# Side-chain edits to a minibinder against a Phytophthora infestans histone methyltransferase

Target, an H3 lysine-79-specific histone-lysine N-methyltransferase (possibly a single domain): MLVRCYPDVFLDVGAGVGNVLAQVALTTKVRTCIGIEVRRDLVSLGRRCMQQLRKQYPRLSKVLLKQVDVRDVSMSRHSPICEATIVFANIFLFEEDAKLIVSRELSAMPEARVIVLTSLFCTRHRSSCSEPYCKSWKLDHQLEVQCSWKATPHPIYIYRKKL

Starting design, a 72-residue minibinder: MKKISKEDLKEIKKEFIKVYKKYTDNEKEIKEFIKIIEKADDLLDIFFYLAGGKFLDYKPLIEFLKKALKGK

Backbone model:
Amino acid sequence: MLVRCYPDVFLDVGAGVGNVLAQVALTTKVRTCIGIEVRRDLVSLGRRCMQQLRKQYPRLSKVLLKQVDVRDVSMSRHSPICEATIVFANIFLFEEDAKLIVSRELSAMPEARVIVLTSLFCTRHRSSCSEPYCKSWKLDHQLEVQCSWKATPHPIYIYRKKL
Amino acid sequence: MKKISKEDLKEIKKEFIKVYKKYTDNEKEIKEFIKIIEKADDLLDIFFYLAGGKFLDYKPLIEFLKKALKGK
């Protein structure tokens, strides 16, 4: 069991209205929950909801939901996004260029210790991969989650940083 | 500490239904979502339903994150 010395920062890439951010903020001792989402209507609705919910649930003051396109902003260099220690990225439906950008940026996150993805980082390079995410990150295990649109479960891949 | 007004909640519920219909075209799922939204007394109930995952079931993810953010 690893002992944490300071609070984590949670990042949700593709955060939608921030439903996962709210759950994490209310059920954990995270310092900050950061969500990035490209769709303005989802961000606007989520921010409005967070503003109302904070009146009853003060811990939601820890939630920052931002309109961000991963093609335009370097997550690994841009504060406060780059401070994330635990990352969830629901990238299954992202275009292939965006998936690649996210994979490279997340693998370069300076403070991240766990990355949770809905697609694999790399499926091609099995024995001598030169990509940073194959050198620095280990696929630790996976979860299977139910989907409403198909009979088979969808995998969620959990990567841990190599020591 | 103030609860959301019934008027503000009603307006936000309409927006949730509008947004959900924009990104979901399954009529059974839409009808179920509307039923849950109209029954909800609090915005957090709506967020719990969304985290329970009509698109993906986020419950296993949430349980993993709780462990990861607290240690084992």

Binder helices 1 and 3 lay against a helical face of the target that included Leu42, Leu45, Cys49 and Leu53. Helix 4 reached the target's strands around Phe88 and Val114, and the loop preceding it ran beside target Gln146 and Trp149. All structures and binding effects described here were computed, and none was measured. Each step edited the best binder so far, termed the working design, and was compared with it.

## Step 1: Leu43His + Phe47Val

This pair ranked far worse. Phe47 in helix 3 had spread across target Val17, Gly18, Asn19, Ala22, Cys49 and Met50, whereas the shorter valine reached only Asn19. His43 hydrogen-bonded to target Gln52 but placed a polar ring against Cys49 and Leu53, where leucine probably fitted better.

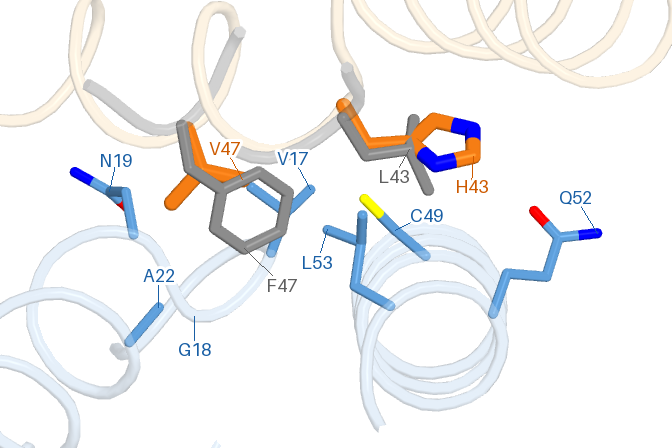
Phe47Val and Leu43His near target Val17, Asn19, Cys49 and Leu53, with old side chains gray, new ones orange and target residues blue. In every panel, a dashed line is a polar contact in that particular model; the text follows the consensus of the predictions, so the two can differ.

## Step 2: Ile12His + Glu29Tyr + Leu43Ala

These edits were predicted to be strongly deleterious. Ala43 kept target Leu53 but lost Cys49, and His12 in helix 1 left target Arg48 for Cys49 and Gln52. New hydrogen bonds, from His12 to Gln52 and Tyr29 to the target Trp149 backbone, apparently could not compensate.

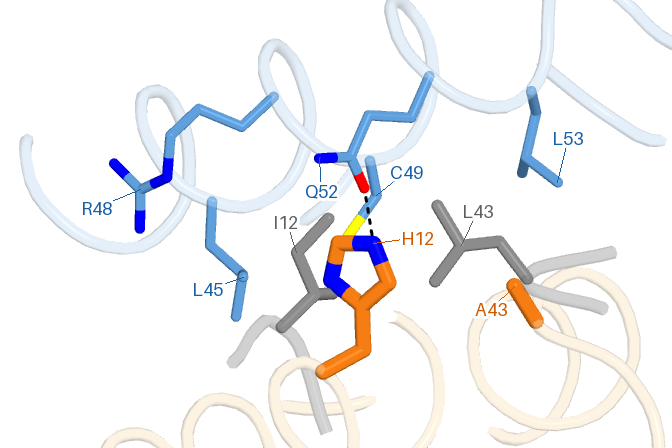
Ile12His and Leu43Ala beside target Arg48, Cys49, Gln52 and Leu53.

## Step 3: Asp8Gln + Leu69Val

The predicted effect was neutral. Val69 in helix 4 retained target Thr28 and Val30 while losing Asp8 and Ile86, suggesting tolerance for a smaller nonpolar residue. Binder position 8 only grazed the target in either form. The starting sequence remained the working design.

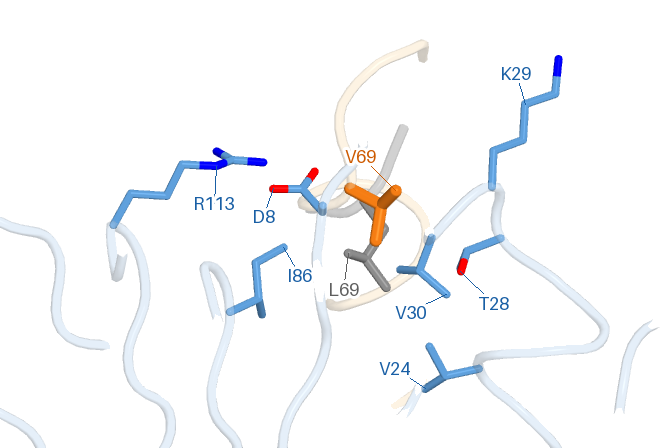
Leu69Val among target Asp8, Thr28, Val30 and Ile86.

## Step 4: Val19Leu + Phe47Leu + Leu56Phe

This combination ranked better and became the working design. Leu19 in helix 1 added target Asp41 to its contacts with Leu42 and Leu45. In the loop, Phe56 kept target Trp149 and exchanged His154 for Val145 and Ile156. These larger hydrophobic groups may have offset the much lighter contact made by Leu47.

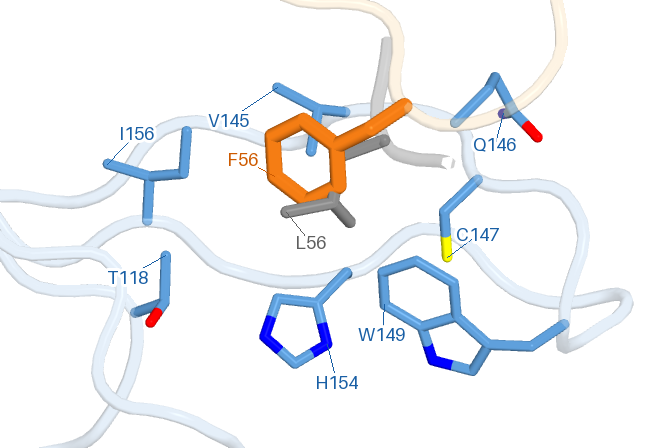
Leu56Phe beside target Val145, Trp149, His154 and Ile156.

## Step 5: Ala51Leu + Phe56Glu + Tyr58Pro

Together these edits ranked worse. Glu56 surrendered the phenyl ring's hydrophobic contacts and merely brushed target Cys147. Pro58, in helix 4, touched target Gln23 instead of Val20 and Phe88, while Leu51 lost alanine's contacts with target Asn19 and Gln23. Any of these losses could have contributed.

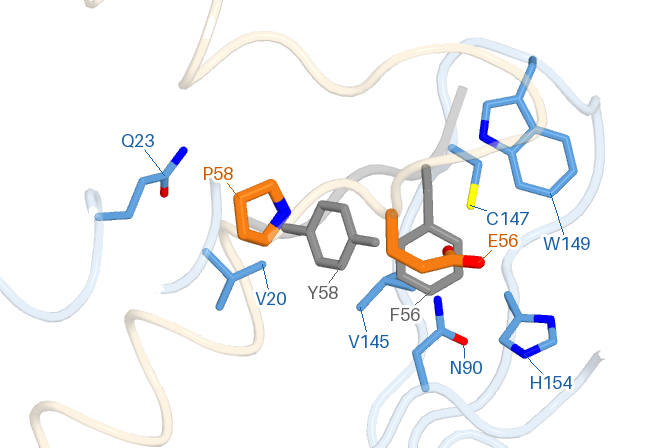
Phe56Glu and Tyr58Pro near target Val20, Gln23, Val145 and Trp149.

## Step 6: Phe55Ile + Leu61Glu + Leu69Lys

The set was predicted to be deleterious, and the binder shifted on the target. Glu61 put a charge against target Val20 and Phe88, while Lys69 made no stable contact, so nonpolar surfaces probably lost suitable partners. Ile55 lacked the former backbone hydrogen bond to target Ser148.

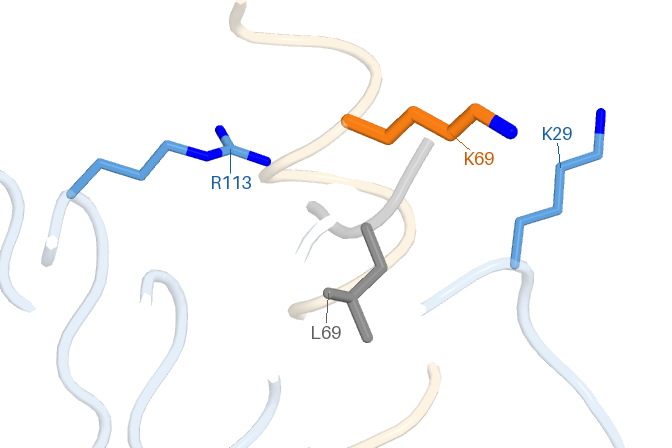
Leu69Lys near target Lys29 and Arg113, with the old binder superposed on the new pose.

## Step 7: Ile12Val + Leu61Lys

A far worse ranking followed. Leu61 had rested on target Phe88, but lysine found no lasting partner. With step 6, this suggested that the aromatic surface suited neither charge. Val12 also weakened isoleucine's contact with target Arg48, so the responsibility could not be divided.

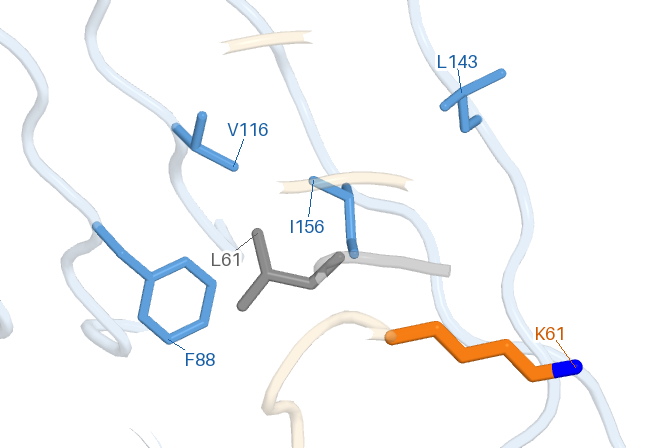
Leu61Lys near target Phe88, Val116, Leu143 and Ile156.

## Step 8: Ala40Gln + Lys54Gly

These loop edits were predicted to be neutral and were not retained. Position 40 had no persistent target contact in either form, and position 54 only skimmed target Ser148, consistent with peripheral roles.

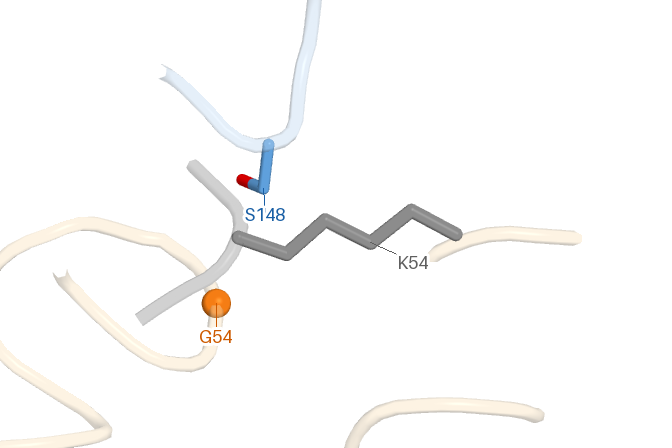
Lys54Gly beside target Ser148, with the old binder superposed on the new pose.

## Step 9: Glu15Tyr + Phe16Leu + Leu43Tyr + Leu56-site edit Phe56Ile

This variant ranked far worse, and no reliable placement emerged. The replaced Glu15, Phe16 and Leu43 had together covered target Val17, Leu45, Cys49 and Leu53, while Phe56 had met target Trp149. Reshaping so much packing plausibly spoiled the fit, but no edit could be singled out.

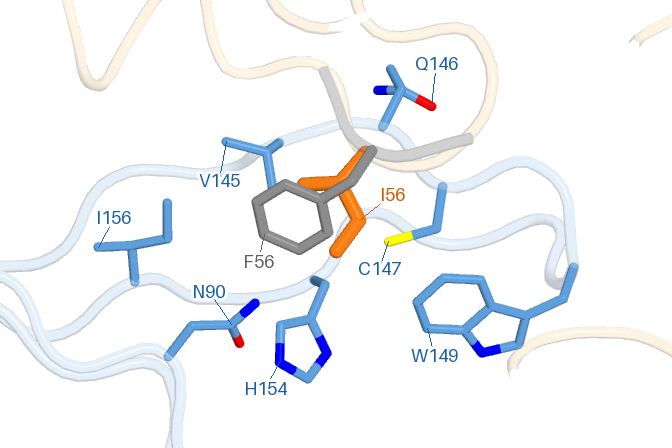
Phe56Ile near target Val145, Trp149 and Ile156.

## Step 10: Tyr23Gln + Leu47Asn + Phe55Met

The prediction was strongly deleterious, with the binder's position left uncertain. The edits removed Tyr23, which had lain against target Arg39 and Leu42 and hydrogen-bonded to Asp41, and introduced a polar amide near target Val17 and Met50. Either might have mattered, as might replacing Phe55, whose backbone had bonded to target Ser148.

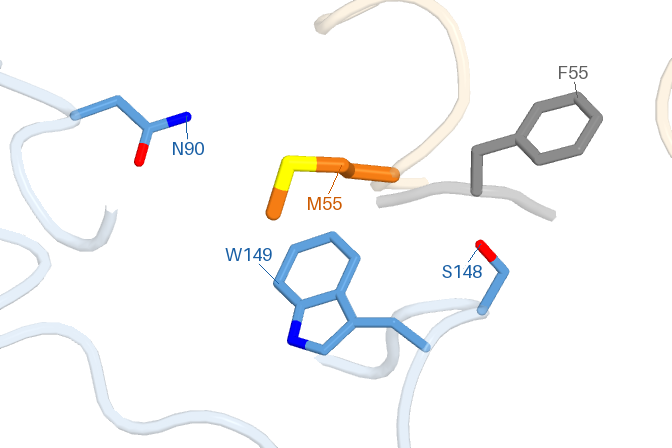
Phe55Met near target Ser148 and Trp149, with the variant superposed on the earlier design's pose.

## Step 11: Ala68Leu + Lys72Ile

The pair ranked about level with the working design, which was kept. Leu68 reached target Ile86 and Val114, replacing a backbone hydrogen bond to Arg113. Terminal Ile72 engaged target Thr27, Thr28 and Arg59 where lysine had been free, but binder Phe64 lost target Val116. Added contacts thus brought no net predicted gain.

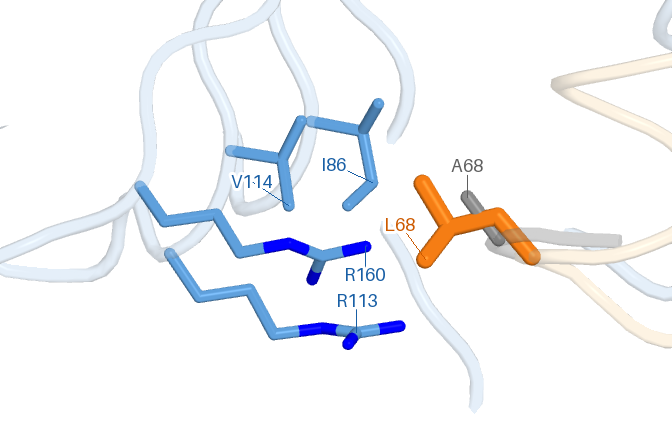
Ala68Leu beside target Ile86, Arg113 and Val114.

## Step 12: Leu50Phe + Lys66Gln + Lys70Gly + Lys72Ile

Predicted to be beneficial, these edits were all carried forward. Phe50 in helix 3 traded target Asn19 for the nonpolar Val17 and Leu42. Gln66 added a hydrogen bond to target Thr27. The previously unattached Gly70 and Ile72 formed backbone hydrogen bonds with target Lys29 and Thr27, respectively, and Ile72 also packed along Leu26 to Lys29. Glycine's flexibility may have helped the tail settle; Ile72 had not sufficed in step 11.

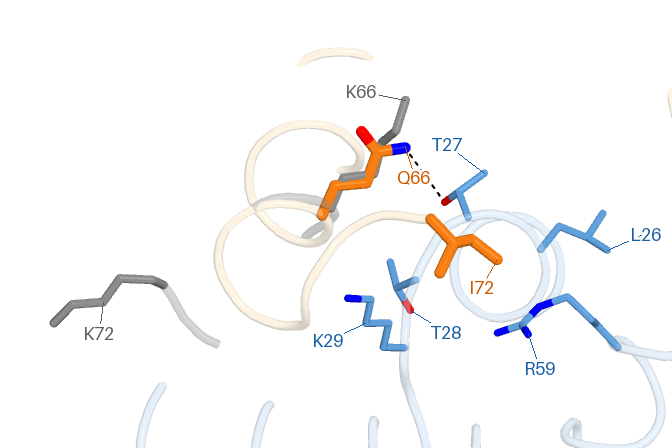
Lys72Ile and Lys66Gln beside target Thr27, Thr28, Lys29 and Arg59, with the old binder superposed on the new pose.

## Step 13: Leu47Met + Phe48Glu

This pair ranked better and entered the working design. Met47 kept target Val17 and Asn19 and exchanged Met50 for Gly18 and Cys49, perhaps because its flexible chain followed the surface well. Glu48 largely gave up phenylalanine's packing on target Ala22 and Gln23, so its contacts did not explain the gain.

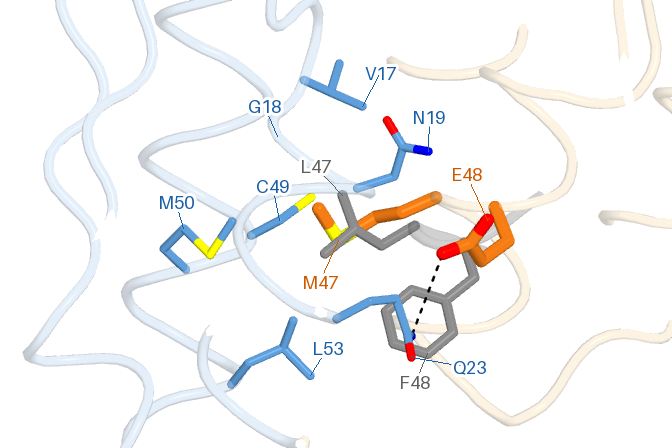
Leu47Met and Phe48Glu near target Val17, Gly18, Asn19, Gln23 and Cys49.

## Step 14: Tyr23Leu + Pro60Thr + Leu69Glu

The combined effect was predicted to be deleterious. Leu23 lost the hydrogen bond to target Asp41 and most of tyrosine's packing. Glu69 formed salt bridges with target Arg113 and Arg160 but abandoned Phe10, Thr28 and Ile86. Those charge pairs, and Thr60's firmer contact with target Val145, apparently fell short of compensating.

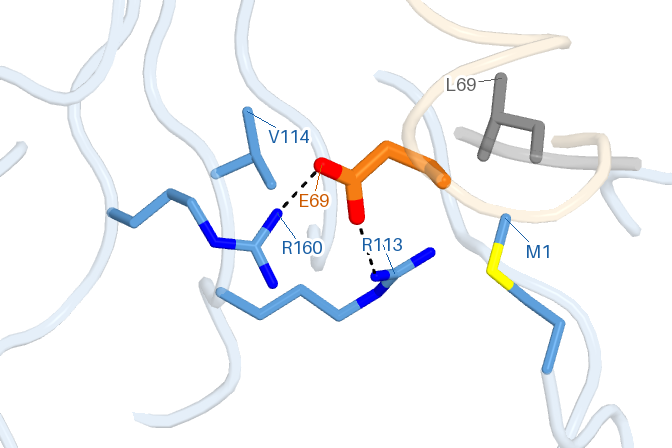
Leu69Glu near target Arg113 and Arg160, with the old binder superposed on the new pose.

## Step 15: Lys2Arg + Leu43Tyr

The variant ranked far worse. Arg2 preserved the contact with target Lys55, which directed suspicion toward position 43. Tyrosine still touched target Cys49 and Leu53 and added Gln52, which binder Ile4 lost. Since histidine and alanine had also accompanied large declines, leucine's size and shape probably suited this spot.

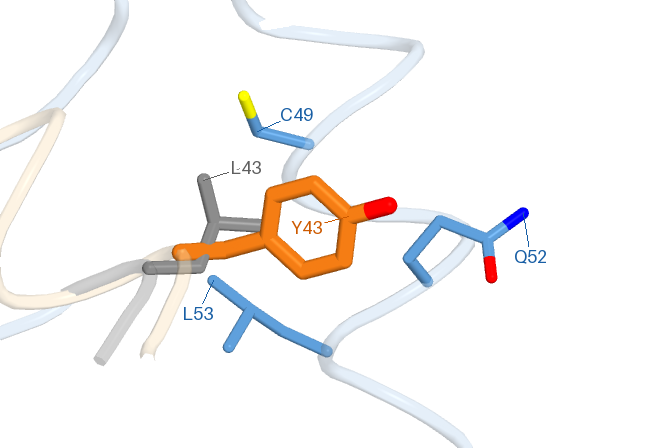
Leu43Tyr against target Cys49, Gln52 and Leu53.

## Step 16: Glu11Asp + Phe55Tyr + Asp57Ala

These edits were neutral in prediction and were set aside. Position 11 stayed at the fringe of target Arg48, and Tyr55 lost only a faint contact with target Cys147. Ala57 lacked the backbone hydrogen bond to target Gln146, which therefore seemed dispensable.

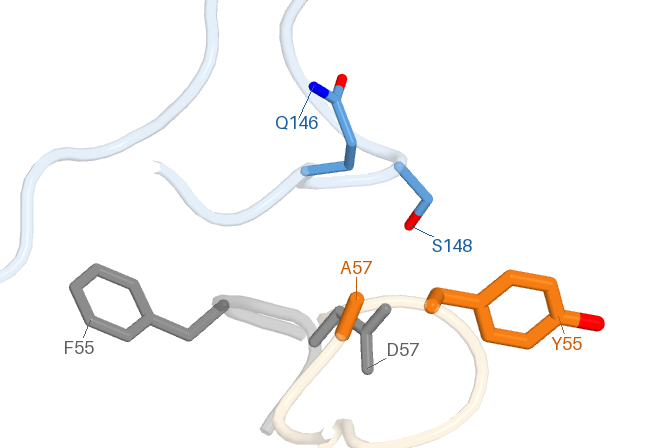
Phe55Tyr and Asp57Ala near target Gln146 and Ser148, with the old binder superposed on the new pose.

## Step 17: Glu11Asp + Leu44Arg + Lys54Thr

This set ranked worse. Arg44 in helix 3 kept target Leu26 and Tyr57 but lost Leu53, bringing charge into a hydrophobic patch. It was the likeliest cause, since Asp11 had appeared in a neutral step and Thr54 gained contacts with target Leu93 and Trp149.

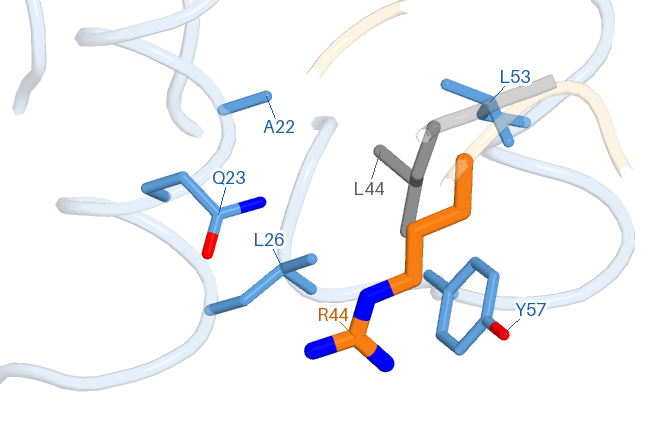
Leu44Arg beside target Leu26, Leu53 and Tyr57.

## The final design and the target's preferences

The best design came from step 13 and ranked far better than the start, with a confidently predicted interface. It carried Val19Leu + Phe47Met + Phe48Glu + Leu50Phe + Leu56Phe + Lys66Gln + Lys70Gly + Lys72Ile.

Final sequence: MKKISKEDLKEIKKEFIKLYKKYTDNEKEIKEFIKIIEKADDLLDIMEYFAGGKFFDYKPLIEFLQKALGGI

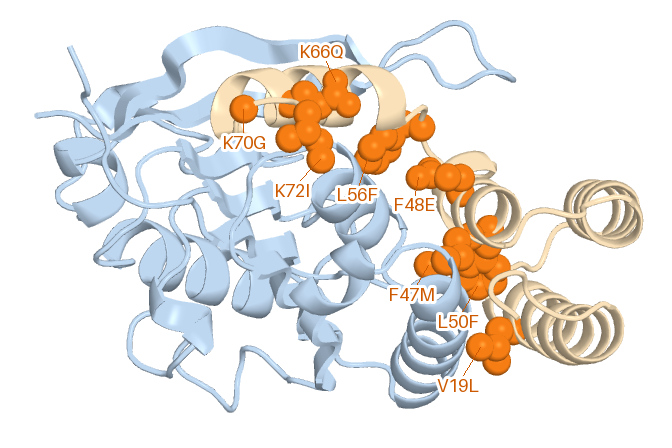
The final complex, with the target pale blue, the binder pale orange and side chains differing from the start shown as orange spheres.

Although edits were always grouped, the predictions favored hydrophobic coverage of the target's helical face by binder Ile12, Phe16, Leu19, Leu43, Leu44 and Phe50, with a sizeable nonpolar residue such as methionine at 47. At its edge, they favored binder Tyr23, able both to pack and to hydrogen-bond with target Asp41. Toward the strands, they favored Phe56 near target Val145, Leu61 on target Phe88 and a nonpolar residue at 69, alongside the unedited Phe64 and Leu65. Binder Gln66, Gly70 and Ile72 secured the C-terminal end along target Thr27 to Lys29.

The predictions disfavored variants that replaced binder Leu43, Ile12 or Tyr23, placed valine or asparagine at 47, or introduced charge at 44, 56, 61 or 69. New hydrogen bonds and salt bridges generally failed to make up for lost hydrophobic packing.